How can a small helical protein grip a surface that mixes oily side chains with polar and charged ones? Covering nonpolar groups releases water, but burying a polar group is costly unless it finds a partner. A site on flavodoxin from Lachnospiraceae poses this problem for an 87-residue minibinder.

Target sequence: MSTCIVYYSKHHENTKKVLDAIKAVDSDVVLIDSTQKREADLHGYDRIGFASGIYYSKFAEQILNFAKINLPPQKDVFYIATSGNPLKRYFDSIAEIAEDKQCNELGRFQCKGFDTFGPFKLVGGIQKGHPTEDEITDAVEFYKSL

Starting binder: SEGERLLARLLRLKDSGDKRAKRRFLREVRRKLEEAQRRGDPIDIVARYADIYYLAAMNGFAASEEERLRTFDQAEPVIAAAAKAAQ

Structure prediction before any mutation:
Amino acid sequence: MSTCIVYYSKHHENTKKVLDAIKAVDSDVVLIDSTQKREADLHGYDRIGFASGIYYSKFAEQILNFAKINLPPQKDVFYIATSGNPLKRYFDSIAEIAEDKQCNELGRFQCKGFDTFGPFKLVGGIQKGHPTEDEITDAVEFYKSL
Amino acid sequence: SEGERLLARLLRLKDSGDKRAKRRFLREVRRKLEEAQRRGDPIDIVARYADIYYLAAMNGFAASEEERLRTFDQAEPVIAAAAKAAQ
Repeated sequence: MSTCIVYYSKHHENTKKVLDAIKAVDSDVVLIDSTQKREADLHGYDRIGFASGIYYSKFAEQILNFAKINLPPQKDVFYIATSGNPLKRYFDSIAEIAEDKQCNELGRFQCKGFDTFGPFKLVGGIQKGHPTEDEITDAVEFYKSL
Repeated sequence: SEGERLLARLLRLKDSGDKRAKRRFLREVRRKLEEAQRRGDPIDIVARYADIYYLAAMNGFAASEEERLRTFDQAEPVIAAAAKAAQ
């Protein structure tokens, strides 16, 4: 089974920390940095993940644009998000793109991450110390259950 | 500024056990946000109220989870619009 995860991780590296733990338990997973590539051939992967922090209530535009351009129709997909305030609706942005391409959603996972974006800047950030080791363990278990 | 005074009040109330004052504060900030929107105030002014409204809900000022979620739904579009306008 071949898996890739397309990701955007910039501020505080919250998403990358989660993905590094997944890579440690599945060395065959391919991690694609959306800041380095806008296009890639995803047809050869059995499962395609999208992992991002949350910006303006959505996955990063880099991930949304990458999915619009590169996600083949009818693929198995999953989503991973990190944010200061994990809300279910934050997946709507990426899920809408995948649904429009008739993809099959395997699952979604979110956890807290240190966040200084938007209103959290006013108080110097929120969720310092997140993701925790327990949250990272939960992400790995989510990945293994796909 | 009024935004700075509201933020200072939020921070004092956050550490208090005064649930009624927290709920009154949340309603007051919601009113100020809605009034600023109706007046057509500059987006940066409207967004400051939205930021404070969001932060109050994050700190447990809402009376219910339903109210907390509605607060996020109301504030987030304003915050996003202001950030886009600043680009």

The target presents Pro119, Phe120, Leu122 and Val123 on one helical stretch, Arg89 and Tyr90 on another, and Tyr56, Ser57, Asn85, Leu87 and Ile126 on loops. The binder faces the site with helices 3 and 4. Every replacement is in the binder, and each mutant is made from and compared with the baseline, the best design so far. However believable, the structures and binding effects here are computed, not measured.

Problem 1. What does p.Leu55Met, in helix 3, do to predicted affinity?

Solution. Predicted affinity falls steeply, and the starting design remains the baseline. Leu55 nestles among the target's Pro119, Phe120, Leu122 and Val123, whereas the mutant cannot be placed reliably on the target. Methionine is also nonpolar, so leucine's compact, branched shape probably matters.

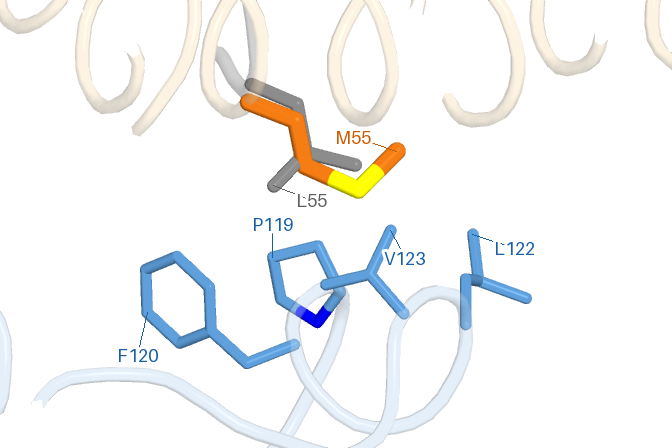
The p.Leu55Met replacement, with the old side chain gray, the new one orange, and target Pro119, Phe120, Leu122 and Val123 blue. These views use one predicted model apiece and draw its polar contacts as dashes; a bond that most other predictions lack is treated as absent in the text.

Problem 2. How does p.Met58Glu in helix 3 fare together with p.Phe72Tyr in helix 4?

Solution. The pair comes out behind in the prediction and is dropped. Met58 lies against target Asn85 and Phe120, and Phe72 against target Asn85 and Leu87; the mutant's arrangement is uncertain. Both replacements add polar groups that may be costly to bury, but their effects cannot be separated.

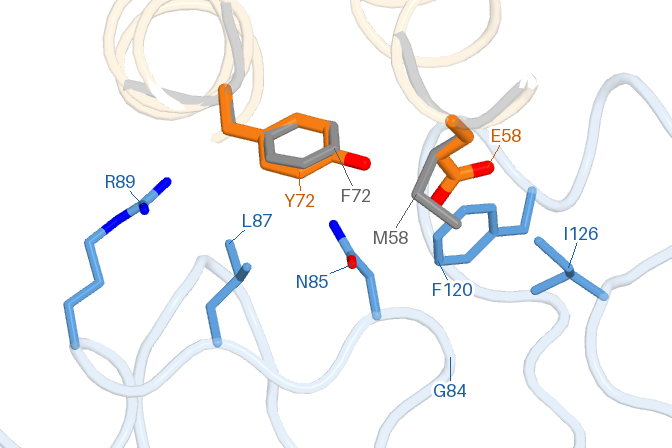
Replacements p.Met58Glu and p.Phe72Tyr, overlaid on the earlier pose near target Asn85, Leu87 and Phe120.

Problem 3. What happens with p.Met58Phe alone?

Solution. It is computed to be favorable and enters the baseline. Phe58 keeps methionine's contacts with target Asn85 and Phe120 and also reaches Ile126. The broad, rigid ring probably covers more of this nonpolar surface than a thin, flexible chain can.

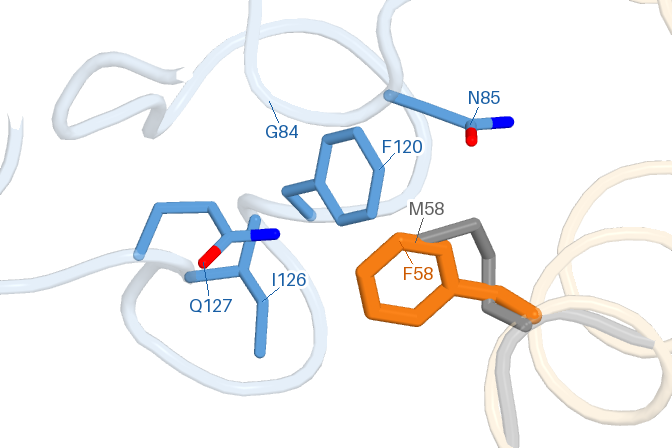
Replacement p.Met58Phe beside target Asn85, Phe120 and Ile126.

Problem 4. How does the same ring do one helical turn away, as p.Leu55Phe?

Solution. This mutant is far less likely to bind, by the model, so leucine stays. In this baseline Leu55 touches target Pro119, Phe120 and Leu122, while Phe55 meets Phe120 and Val123. Target Leu122 also exchanges contact with binder Arg48 for binder Leu7, suggesting that the bulkier ring shifts the surrounding fit.

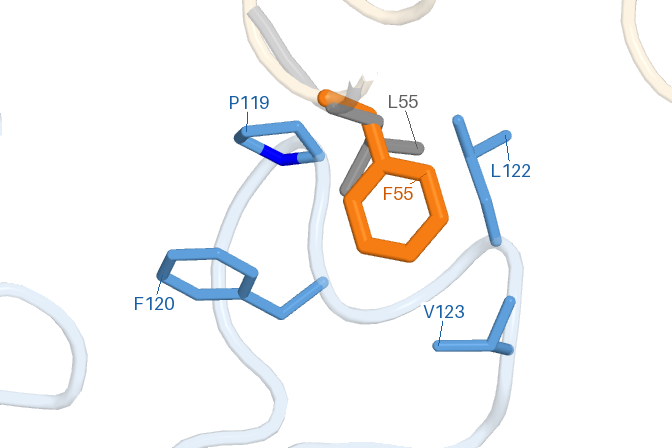
Replacement p.Leu55Phe among target Pro119, Phe120, Leu122 and Val123.

Problem 5. What follows from combining p.Leu55Asn with p.Ala80Leu in helix 4?

Solution. Predicted affinity falls sharply, and neither is kept. Leu55's nonpolar contacts and Ala80's contact with target Tyr56 give way to a complex too uncertain to interpret. A polar amide on an oily patch is the likelier culprit, although the pair does not isolate it.

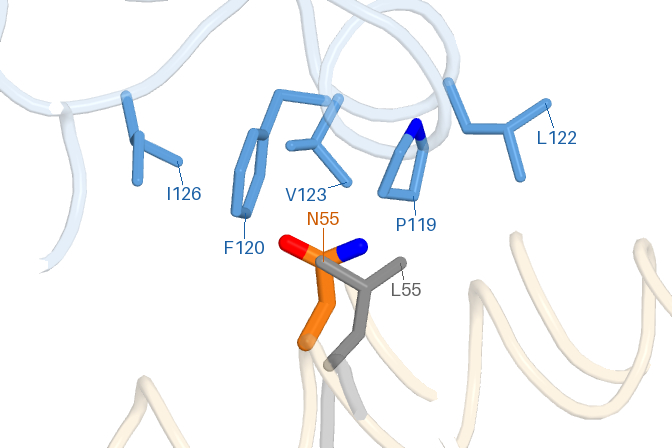
Replacement p.Leu55Asn with target Pro119, Phe120, Leu122, Val123 and Ile126.

Problem 6. In helix 3, p.Arg48Lys exchanges one positive side chain for another. What results?

Solution. The prediction is essentially unchanged, and Arg48 stays. Arginine rests against target Leu122, which lysine only grazes. Close packing here seems to contribute little.

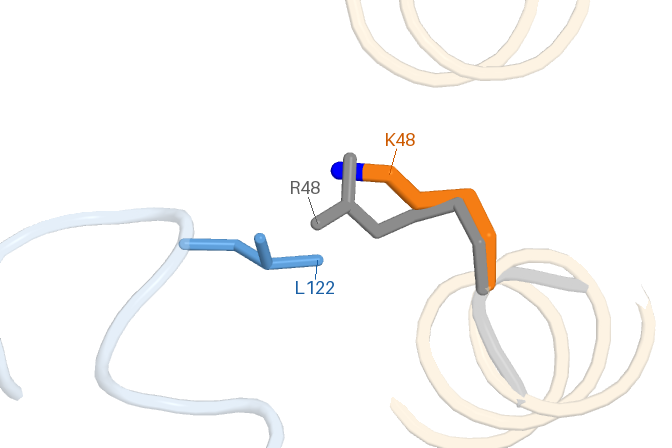
Replacement p.Arg48Lys next to target Leu122.

Problem 7. What is the effect of removing a negative charge from helix 1 with p.Glu4Ala?

Solution. The effect is computed to be neutral, and the baseline stands. Neither glutamate nor alanine makes lasting contact with the target, so there is apparently little to gain or lose.

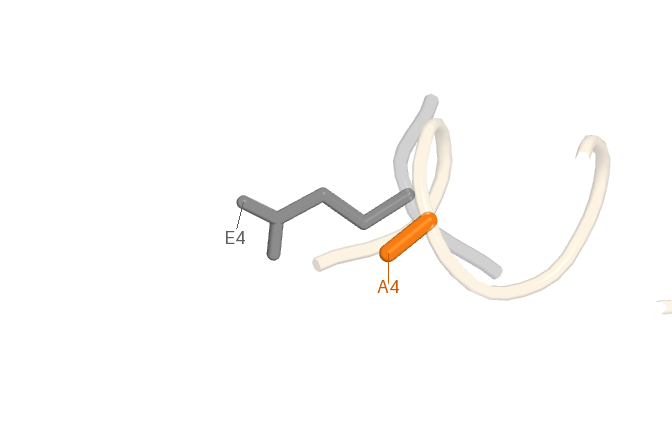
Replacement p.Glu4Ala, with no target residue near enough to draw.

Problem 8. Where does p.Asp73Tyr, in helix 4, leave the design?

Solution. It comes out about level in the prediction and is not adopted. Asp73 forms a salt bridge with target Arg89, whereas tyrosine leans against that arginine. The new packing may roughly repay the lost charge pairing.

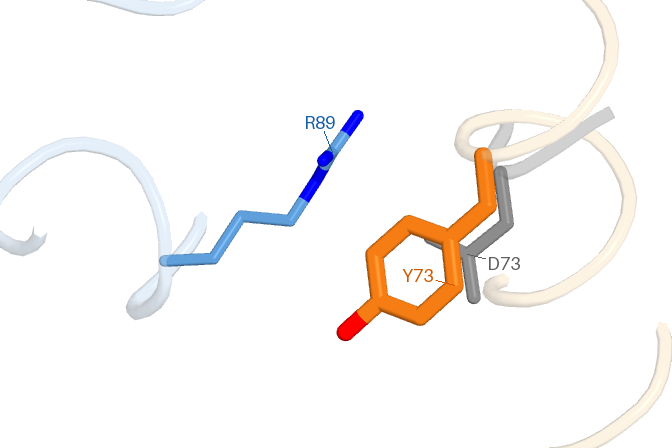
Replacement p.Asp73Tyr beside target Arg89.

Problem 9. Also in helix 4, how does p.Arg68Gln compare with the baseline?

Solution. The mutant is about as likely to bind, by the model, and arginine is retained. Arg68 only brushes target Asn85, and glutamine has no persistent partner on the target. So marginal a contact appears dispensable.

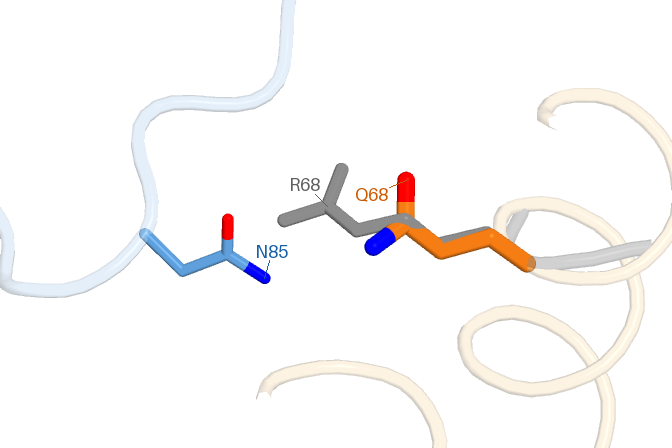
Replacement p.Arg68Gln near target Asn85.

Problem 10. What does the model make of p.Asp73Leu?

Solution. Predicted affinity rises, and Leu73 joins the baseline. The salt bridge to target Arg89 gives way to packing, and binder Tyr54 gains a hydrogen bond to target Tyr90. Exposed salt bridges often yield little because water competes for both charges. Leucine may suit arginine's hydrocarbon stem better than the larger tyrosine does.

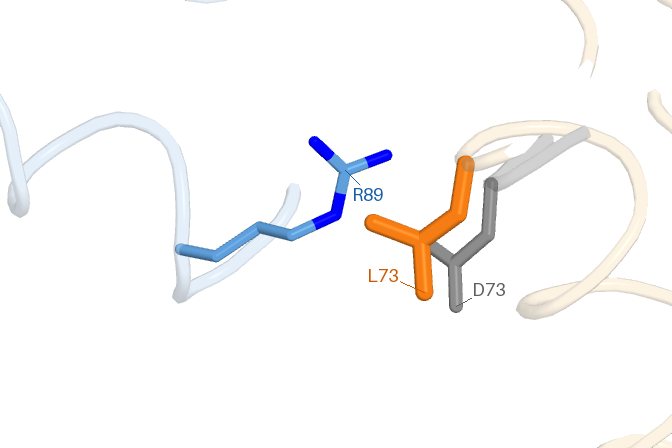
Replacement p.Asp73Leu alongside target Arg89.

Problem 11. How do two aromatic replacements in helix 3, p.Arg48Trp and p.Leu55Phe, perform together?

Solution. They are computed to be strongly unfavorable and are discarded. Arg48 and Leu55 both touch target Leu122, with Leu55 also covering Pro119 and Phe120, but the mutant finds no dependable placement. Phe55 already does poorly alone, so tryptophan need not be to blame.

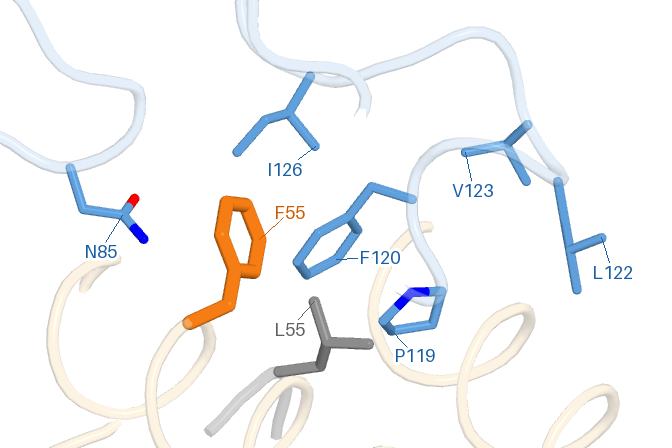
Replacement p.Leu55Phe with target residues including Pro119, Phe120, Leu122 and Val123.

Problem 12. Suppose p.Leu55Met is paired with p.Ala83Trp, late in helix 4. What happens?

Solution. The mutant comes out far behind in the prediction, leaving the baseline intact. With no trustworthy complex, neither Leu55's packing nor Ala83's contact with target Tyr56 has a clear counterpart. Tryptophan evidently does not rescue Met55, and its own effect is unknown.

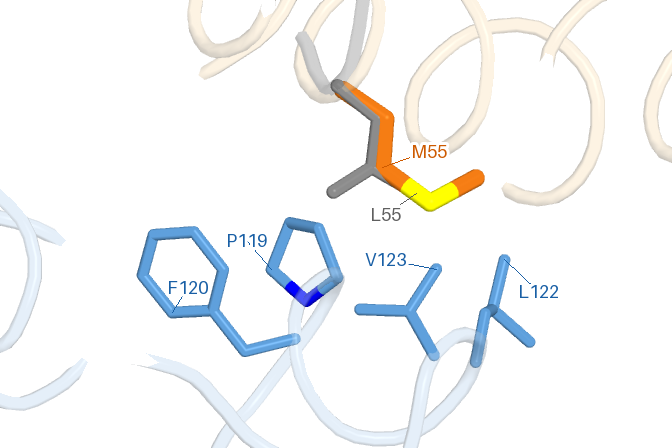
Replacement p.Leu55Met, overlaid on the earlier pose by target Pro119, Phe120, Leu122 and Val123.

Problem 13. What comes of trading a ring for a small amide with p.Phe58Asn?

Solution. Binding becomes much less likely, by the model, and Phe58 is kept. Its ring spans target Asn85, Phe120 and Ile126, while the asparagine mutant has no well-defined docking. Asparagine is probably too short and polar to cover that surface.

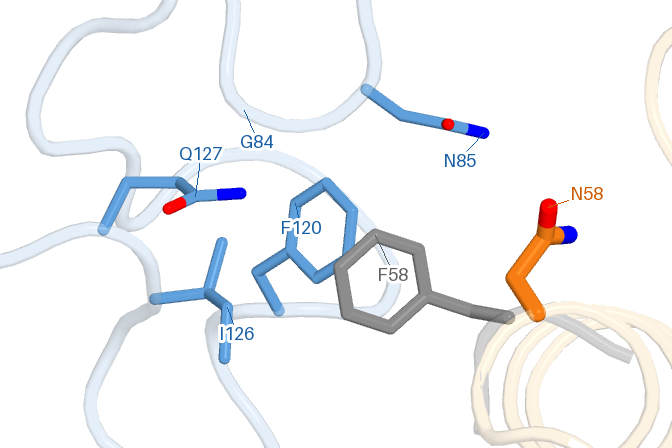
Replacement p.Phe58Asn, superimposed on the earlier pose near target Asn85, Phe120 and Ile126.

Problem 14. In helix 3, p.Asp51Arg reverses a charge. How does the prediction respond?

Solution. Predicted affinity falls a long way, so aspartate stays. Asp51 sits against target Pro119 and Leu122, and with arginine the binder's position becomes uncertain. No salt bridge to the target is lost; crowding is possible, but the contacts do not settle the cause.

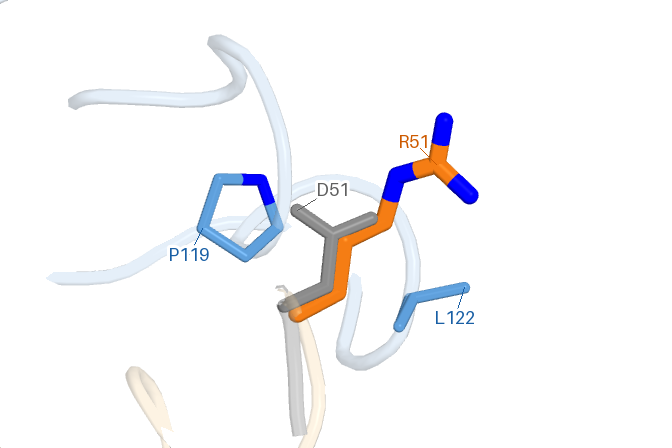
Replacement p.Asp51Arg beside target Pro119 and Leu122.

Problem 15. What is the outcome of p.Tyr54Ile, also in helix 3?

Solution. It is computed to be highly unfavorable and is set aside. Tyr54 hydrogen-bonds to target Asn85 and Tyr90 while its ring lies on Pro119 and Phe120. The mutant yields no convincing complex, plausibly because isoleucine supplies neither the hydroxyl nor the flat ring.

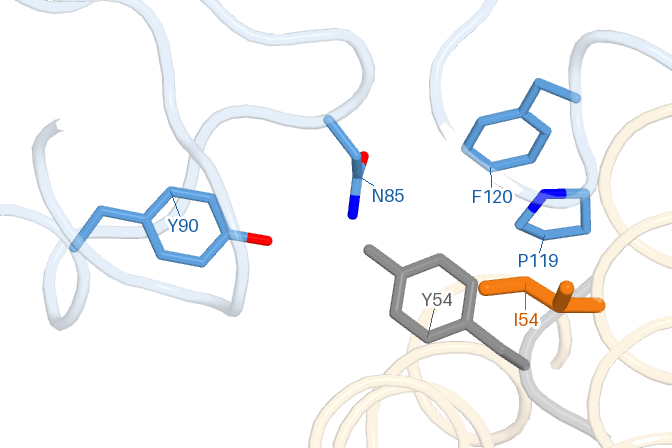
Replacement p.Tyr54Ile amid target Asn85, Tyr90, Pro119 and Phe120.

Problem 16. How does p.Asn59Phe in helix 3 fare with p.Ala80Ile in helix 4?

Solution. The mutant comes out far ahead in the prediction and becomes the baseline. Asn59 has no regular target contact, but Phe59 reaches target Ile126, and Ile80 offers target Tyr56 a larger side chain than alanine does. Binder Gln87 gains a hydrogen bond to that tyrosine, while binder Tyr54 loses its bond to target Tyr90. Wider nonpolar coverage probably explains the gain, though neither replacement can be credited alone.

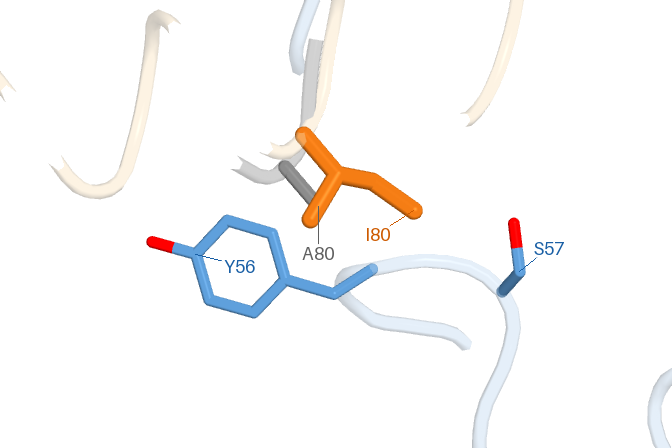
Replacement p.Ala80Ile next to target Tyr56 and Ser57.

Problem 17. What does p.Ala86Glu do at the end of helix 4?

Solution. Predicted affinity holds about steady, and the baseline keeps alanine. Neither side chain engages the target consistently, so the added charge presumably remains in water.

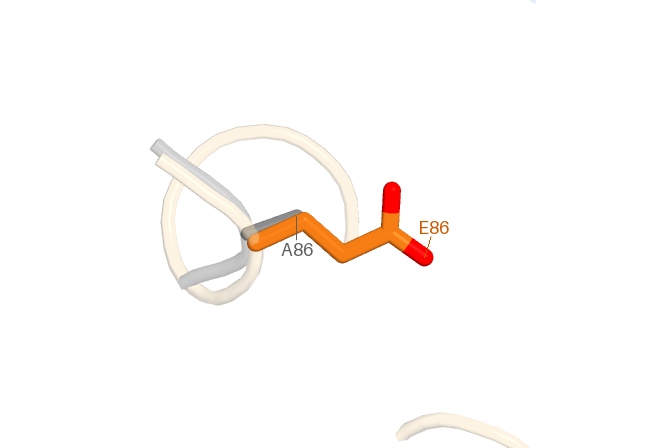
Replacement p.Ala86Glu, with no target residue within drawing range.

Problem 18. How does a mutant carrying p.Arg48Met and p.Leu55Ile compare?

Solution. It is much less likely to bind, by the model, and is not carried forward. Met48 loses arginine's contact with target Leu122. Ile55 retains target Pro119 and Phe120 but misses Leu122 and Val123, which Leu55 reaches in this baseline. Branching nearer the backbone may spoil the fit, although Met48 could share responsibility.

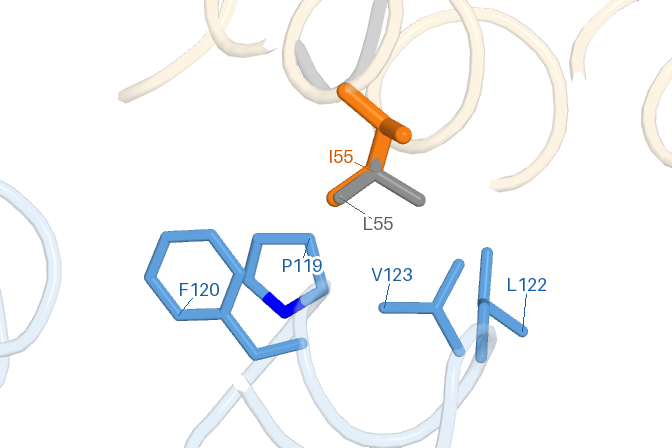
Replacement p.Leu55Ile with target Pro119, Phe120, Leu122 and Val123.

Problem 19. What happens when p.Tyr54Ile is combined with p.Phe58Arg?

Solution. Predicted affinity falls heavily, and the baseline is unchanged. Both original rings touch target Phe120, with Tyr54 also bonding to target Asn85 and Phe58 reaching target Ile126. The mutant cannot be positioned with confidence. Ile54 is already damaging alone, and a charge at position 58 may add to the cost.

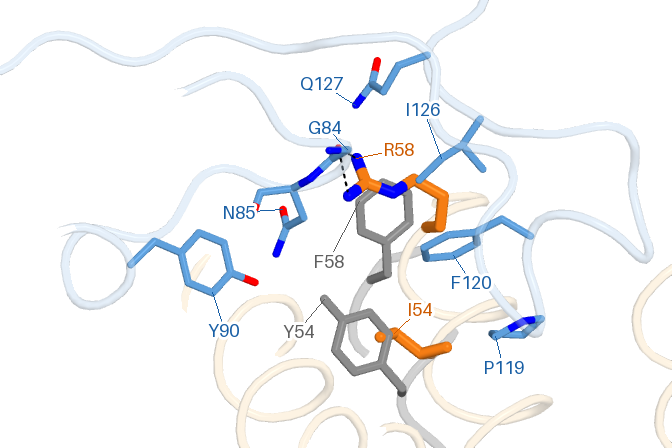
Replacements p.Tyr54Ile and p.Phe58Arg, overlaid on the earlier pose near target Asn85, Pro119, Phe120 and Ile126.

The best design of the series carries p.Met58Phe, p.Asn59Phe, p.Asp73Leu and p.Ala80Ile. It comes out far ahead of the start in the prediction, with a confidently modelled interface.

Its sequence: SEGERLLARLLRLKDSGDKRAKRRFLREVRRKLEEAQRRGDPIDIVARYADIYYLAAFFGFAASEEERLRTFLQAEPVIIAAAKAAQ

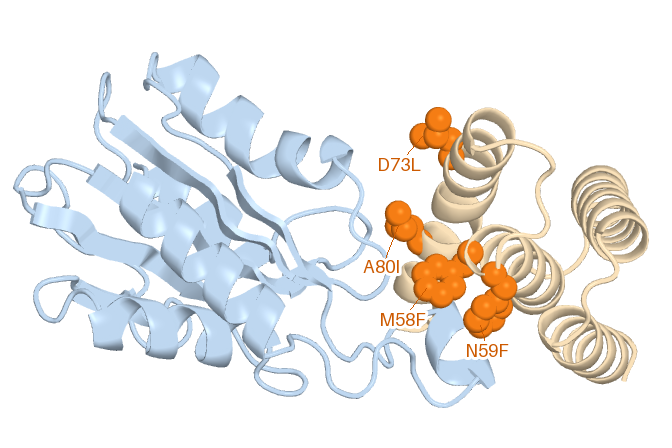
The whole final complex, with the target pale blue, the binder pale orange, and side chains that differ from the start as orange spheres.

Against this target, the predictions favor a closely fitted, largely nonpolar face on helix 3. Binder Leu55 covers target Pro119, Phe120, Leu122 and Val123, and no mutant that replaces it comes close. Binder Tyr54 supplies a ring for the same patch and a hydrogen bond to target Asn85. Phenylalanine is the preferred residue among those tried at binder position 58, extending the face to target Ile126, and the short Asp51 is much preferred to arginine.

On helix 4, the predictions favor leucine at position 73 over aspartate or tyrosine as a neighbor for target Arg89. Binder Ile80, against target Tyr56, is favored jointly with binder Phe59, against target Ile126. Binder Glu76 hydrogen-bonds to target Ser57 and Tyr90 and pairs with Arg89, though no mutant tests its importance. The single replacements at binder positions 4, 48, 68 and 86 make little computed difference.

What the predictions disfavor is disturbing the center of the interface: a polar side chain at binder position 58, loss of the tyrosine at 54, a long positive side chain at 51, or a change of shape at 55, even when the replacement is nonpolar too.